Side-chain substitutions in a minibinder directed at sigma-54

The starting design was a 73-residue minibinder that laid two helices and an N-terminal loop across strands and neighbouring loops of its target, the RNA polymerase subunit sigma-54 from unclassified Bacteroidota (possibly a single domain of it). All structures and binding effects described here were computed rather than measured.

Target sequence: MGVGAWAGNQSGLAVKYYAASATAYEAMLSREDGQLVALNAHLLREGPVPGSPLAFFAGVGVFAGLLDAGGSRLTFGPSGSAGLNFFSRRFEIFLQAVPHLQLSPTLDARLGLGAGLRYYF

Starting binder sequence: MPKFTPFNPKTLRKAVTLMLKLLAAAVKEAIEEDDDDDDGGPSIAKSLYVSFSFLATALRIIEKEEEEEEEEA

Predicted structure:
């Protein structure tokens, strides 16, 4: 199980649990500049990048959170996750993009981008 | 990938360099249109600079931990 953090236009905690060698569950608790506080859950698949020391990951899931749009409003919807990662010993460094499709209170789209570090137990 | 990978400082630095290059490209796309969105307030650029700092810190942490382990050998 890997526990860590990421930072960018969204930042917060990032946890990953590998269910198989190329399949993982991801949970994230993130904030965006006082606009959104969200909890995400993703199912990720990982694979190699030919000719590169990096690997990639991609997946889908959902988010739920509080949106500051004229007041605290409940927001939720599907979310995605994609990025590149690299492992060294127990550490993982990664770049990640997390698109959110907000279904409530209004239909909207947001994109989280950031870099992170996880430590694996 | 739950298995602990062996440490290779050349590969680690290459991986971090690639990540920094990709992040720089994303920052450029997010901020620098040709116009003068300049420093007026592109918060995305400032936000992604946090990502640069985070990646640099992560590299330093990993290299420091790995150097300590190599002293053991």

In the binder's loop, Thr5 hydrogen-bonded to the target backbone at Phe87 and Arg89. Helix 1 covered target Pro53, Leu54 and Phe86, and its Met19 reached the strand carrying Ile93 to Leu95. Helix 2 ran from target Asn9 and Leu113 to Phe91, ending with salt bridges from binder Glu66 and Glu69 to target Arg89. Each mutant of the binder was made from, and compared with, the best design so far, termed the incumbent.

1. The substitutions F7I, V16A and L48F caused a large predicted loss of affinity. Binder Phe7 had rested on target Arg89 and binder Leu48 on target Leu113, while binder Val16 only grazed target Ile93. The mutant could not be placed reliably, so the cost of removing one ring could not be separated from that of adding another.

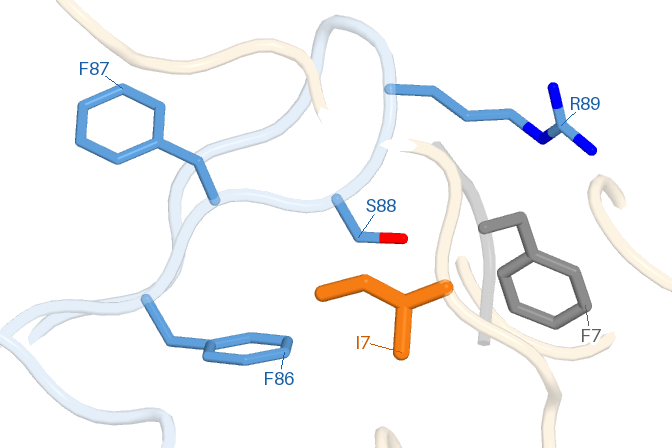
F7I beside target Phe86, Phe87 and Arg89, with the old side chain in gray, the new one in orange and target residues in blue. These views use one predicted model apiece and draw its polar contacts as dashes; the text goes by what most predictions agree on, which may be fewer bonds.

2. With L18V and E66W, predicted affinity fell sharply. Binder Leu18 had covered target Pro53 and Leu54, and binder Glu66 had paired with target Arg89. Valine has less reach and tryptophan cannot form a salt bridge, but no dependable complex emerged to show whether either mattered.

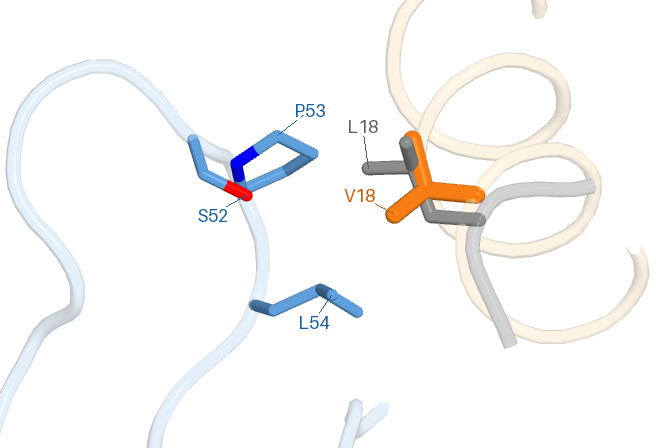
L18V beside target Ser52, Pro53 and Leu54.

3. Combining M19Y with L55K greatly decreased predicted affinity. Binder Met19 had fitted among target Leu54, Asn85 and Ile93 to Leu95, with binder Leu55 lightly touching target Leu95 and Ala115. The new binding mode was uncertain, but a rigid ring or a charge may have suited this largely apolar patch poorly.

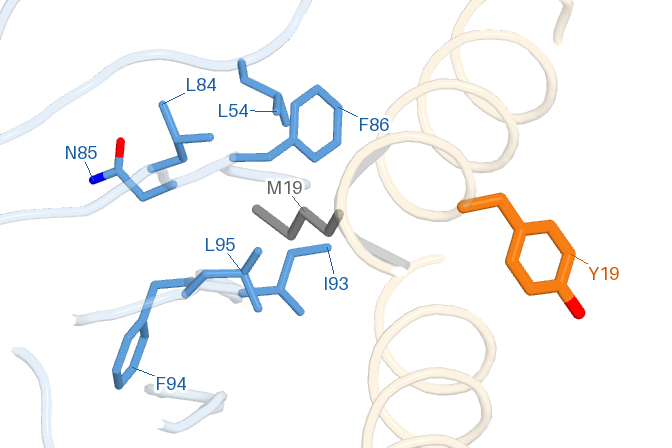
M19Y, laid onto the earlier design's pose, among target Leu54, Asn85, Ile93 and Leu95.

4. M1G, F54A and I62V left predicted affinity essentially unchanged, and the starting design remained the incumbent. Binder Phe54 had spanned target Ala5, Ala7 and Ala115 to Leu117, whereas alanine reached only Ala115. New contacts may have compensated: binder Gly1 formed a backbone hydrogen bond with target Ser21, and binder Val62 touched target Ile93 as well as Phe91.

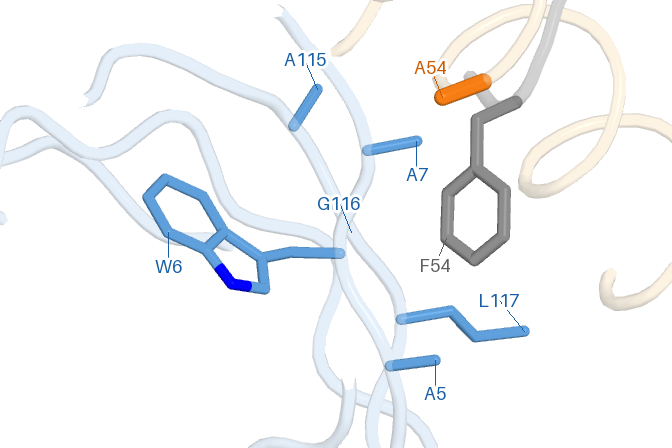
F54A opposite target Ala5, Ala7, Ala115 and Leu117.

5. Pairing M1G with F7Y increased predicted affinity, and both were carried forward. Binder Gly1 again bonded to the backbone of target Ser21, while binder Tyr7 preserved the ring's contact with target Arg89. Elsewhere, binder Val50 met target Ala7 and binder Phe4 left target Arg89. Neither substitution was tested alone, so the credit could not be divided.

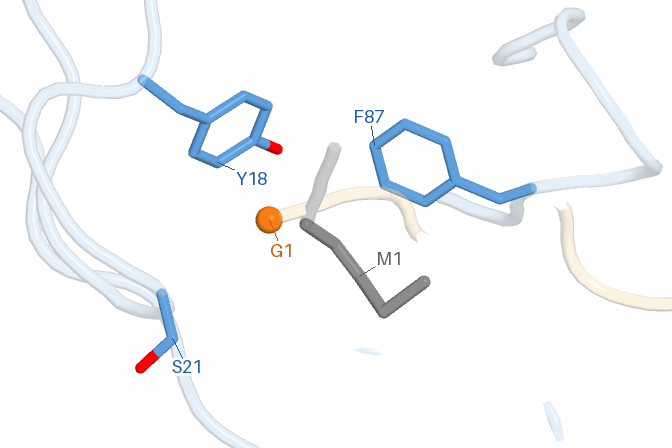
M1G near target Tyr18, Ser21 and Phe87.

6. S51W and A58Y brought a steep fall in predicted affinity. Binder Ser51 had hydrogen-bonded to the backbone of target Ala7, and binder Ala58 had sat against target Leu117. No reliable arrangement was found, possibly because two large rings could not fit where helix 2 lay close to the strands.

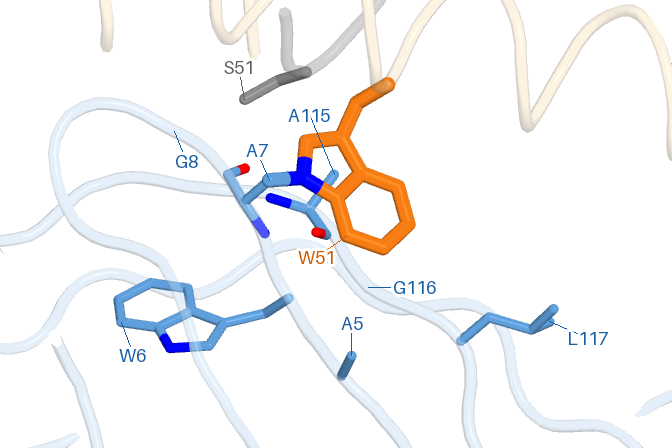
S51W facing target Ala7, Gly8 and Ala115.

7. The mutant carrying F4Y, M19A, I44N and S51Q showed a large predicted loss, and its position on the target was unresolved. Binder Phe4 and Ile44 had lacked stable contacts. The likelier causes were therefore the truncation of the well-packed binder Met19 or the replacement of the serine bonded to target Ala7.

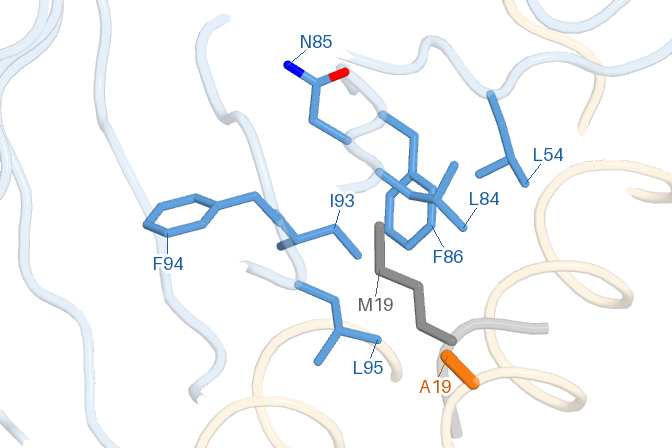
M19A among target Leu54, Asn85, Ile93 and Leu95.

8. After F4L and Y7M, predicted affinity decreased markedly, and no trustworthy complex was obtained. Of the two binder residues, only Tyr7 had held a steady contact, with target Arg89. Together with mutant 1, this suggested that position 7 benefits from an aromatic ring, whose flat face can lie against arginine.

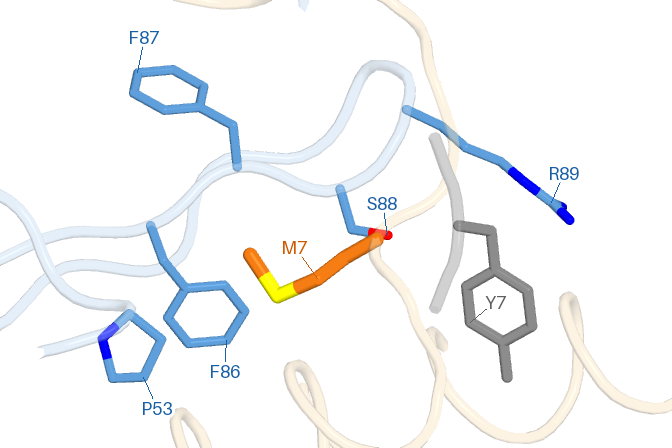
Y7M beside target Pro53, Phe86 and Arg89.

9. M19L, I62V and E66L yielded a predicted gain, and this mutant became the incumbent. Binder Leu66 exchanged the salt bridge for packing against target Ser88, Arg89 and Phe91, while binder Val62 added target Ile93. Binder Leu19 acquired target Leu84 but lost Asn85 and Leu95. Better apolar coverage around target Phe91 and Ile93 plausibly outweighed the missing charge pair.

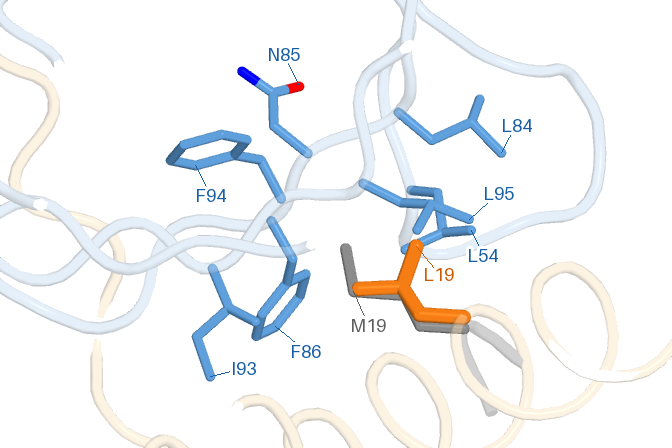
M19L among target Leu54, Leu84, Ile93 and Phe94.

10. When L23A and S47A were introduced, predicted affinity fell far below the incumbent's. Binder Leu23 had contacted target Leu95, and binder Ser47 target Asn9. The mutant's own contacts could not be established, although shortening leucine removed much more apolar surface and seemed the likelier cause.

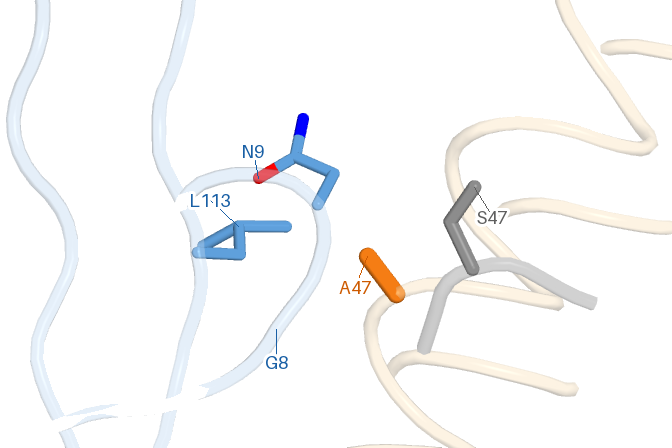
S47A near target Gly8, Asn9 and Leu113.

11. With L19M, S47A, S51M and F54V, predicted affinity rose, and all four were retained. Binder Met51 gave up the hydrogen bond to target Ala7 and lay along Leu113, Gly114 and Ala115. A flexible apolar chain may suit this shallow surface better than bulky tryptophan or polar glutamine. Binder Val54 kept only target Ala115, and binder Met19 recovered target Asn85 and Leu95. Binder Ala47 touched target Gly8 and Asn9, and its acceptance here further implicated L23A in the preceding loss.

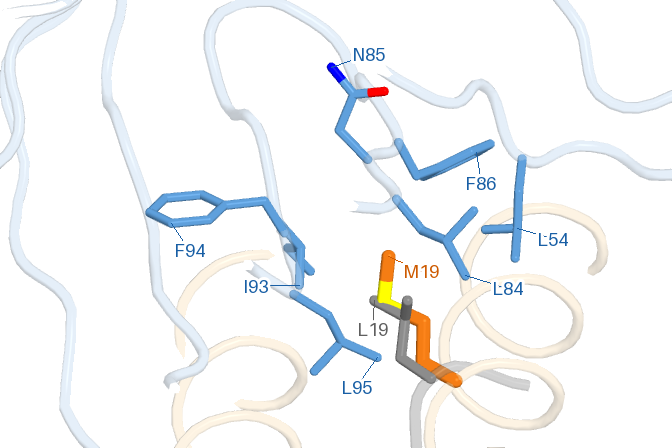
L19M among target Leu54, Leu84, Asn85 and Leu95.

12. L66I together with E69Y produced a large predicted loss and left the binding geometry undefined. Binder Leu66 had lain against target Ser88, Arg89 and Phe91, and binder Glu69 had supplied the remaining salt bridge to that arginine. Removing the charge may have been costly, as may the branching of isoleucine close to the helix backbone.

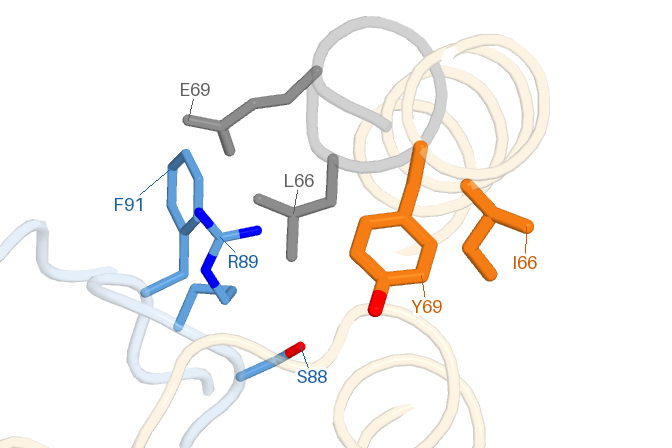
L66I and E69Y, laid onto the earlier design's pose, beside target Ser88, Arg89 and Phe91.

13. L22V, A58R and E65P sharply decreased predicted affinity. Binder Ala58 had nestled against target Ile93 and Leu117, and binder Glu65 against target Phe91, whereas binder Leu22 made only glancing contacts. With no convincing model of the complex, the explanation remained tentative: arginine may have crowded an apolar site, and proline may have disrupted helix 2.

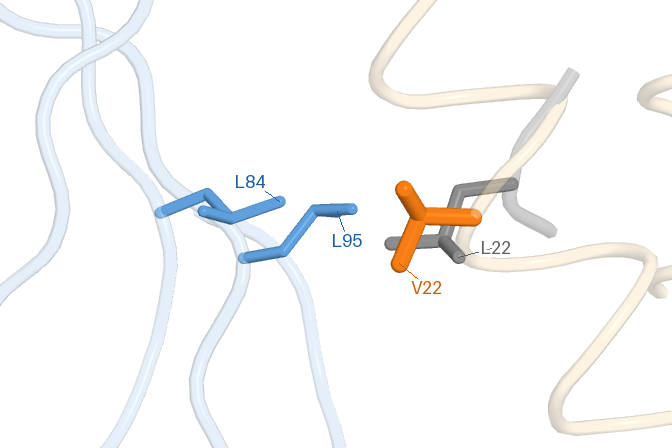
L22V near target Leu84 and Leu95.

14. L55T and E65V raised predicted affinity and passed into the incumbent. Binder Val65 kept the contact with target Phe91, probably as a more suitable partner for the ring than glutamate. Binder Leu55 had packed against target Leu95 and Ala115, but threonine only brushed these and Ile93. The smaller residue perhaps made room for binder Met51, which now reached target Leu95.

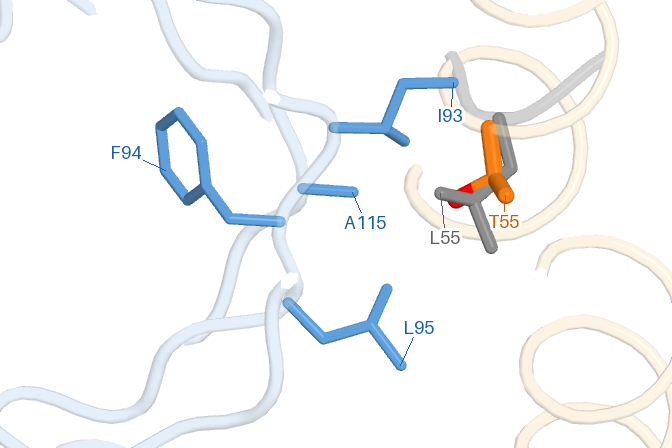
L55T opposite target Ile93, Leu95 and Ala115.

15. M19L, now accompanied by A30L, gave a predicted loss. Binder Leu19 gained target Leu84 but relinquished Asn85 and Ile93, while binder position 30 had no persistent contact before or after. Methionine thus appeared the better fit in this background, although leucine had been accepted in mutant 9 and an indirect effect of A30L remained possible.

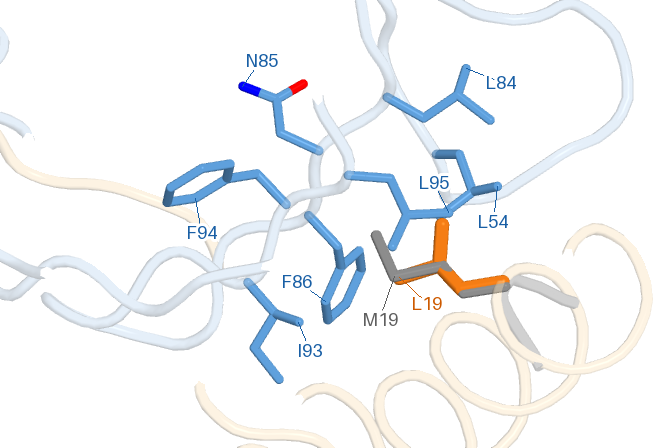
M19L among target Leu54, Leu84, Ile93 and Leu95.

16. K14H and V50R made no appreciable difference to predicted affinity and were not adopted. Binder His14 touched target Pro53 as lysine had. Binder Arg50 kept target Gly8 but lost Ala7, and the backbone bond between binder Gly1 and target Ser21, which had lapsed, reappeared.

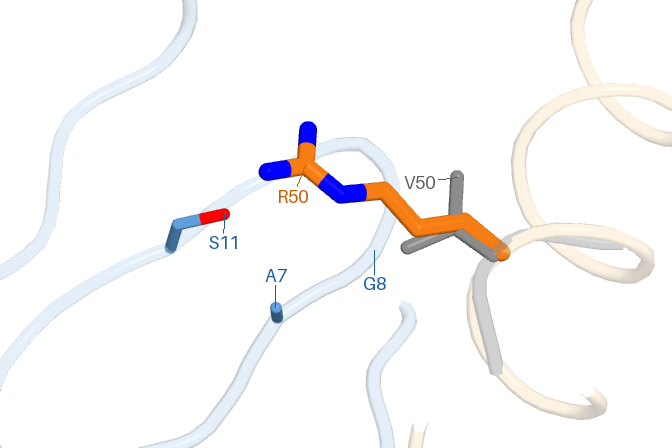
V50R near target Ala7, Gly8 and Ser11.

The best design overall was mutant 14, which had a confidently modelled interface and a predicted affinity far above that of the starting design. Its net substitutions were M1G, F7Y, S47A, S51M, F54V, L55T, I62V, E65V and E66L.

Final binder sequence: GPKFTPYNPKTLRKAVTLMLKLLAAAVKEAIEEDDDDDDGGPSIAKALYVMFSVTATALRIVEKVLEEEEEEA

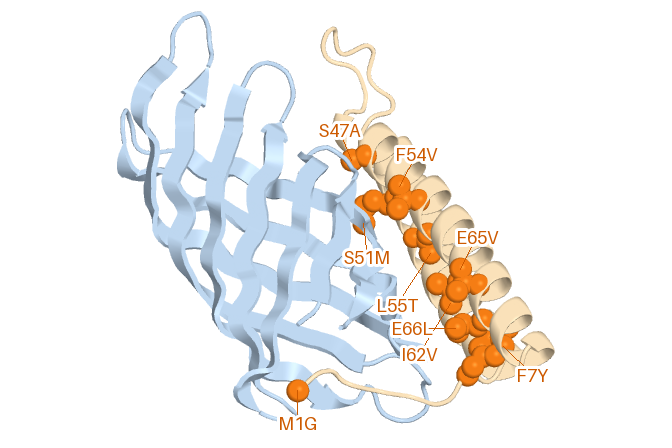
The whole final complex, with the target in pale blue, the binder in pale orange and side chains that differ from the start as orange spheres.

Because substitutions always came in groups, the preferences at single positions remained inferences. In the binder's loop, the predictions favored an aromatic residue at position 7 against target Arg89, alongside the backbone hydrogen bond from binder Thr5. On helix 1, they favored methionine at 19 and leucine at 23 over the apolar patch around target Leu95. On helix 2, they favored methionine at 51 along target Leu113 to Ala115, compact residues at binder positions 47, 54, 55 and 58, and valines at 62 and 65 with leucine at 66 around target Phe91. Binder glutamates at 69 and 70 completed the interface by pairing with target Arg89.

The predictions disfavored combinations that removed the binder's ring at position 7, cut 19 or 23 back to alanine, or neutralized 69. The same held for large rings at 19, 51, 58 or 66, positive charges at 55 or 58, and proline within helix 2.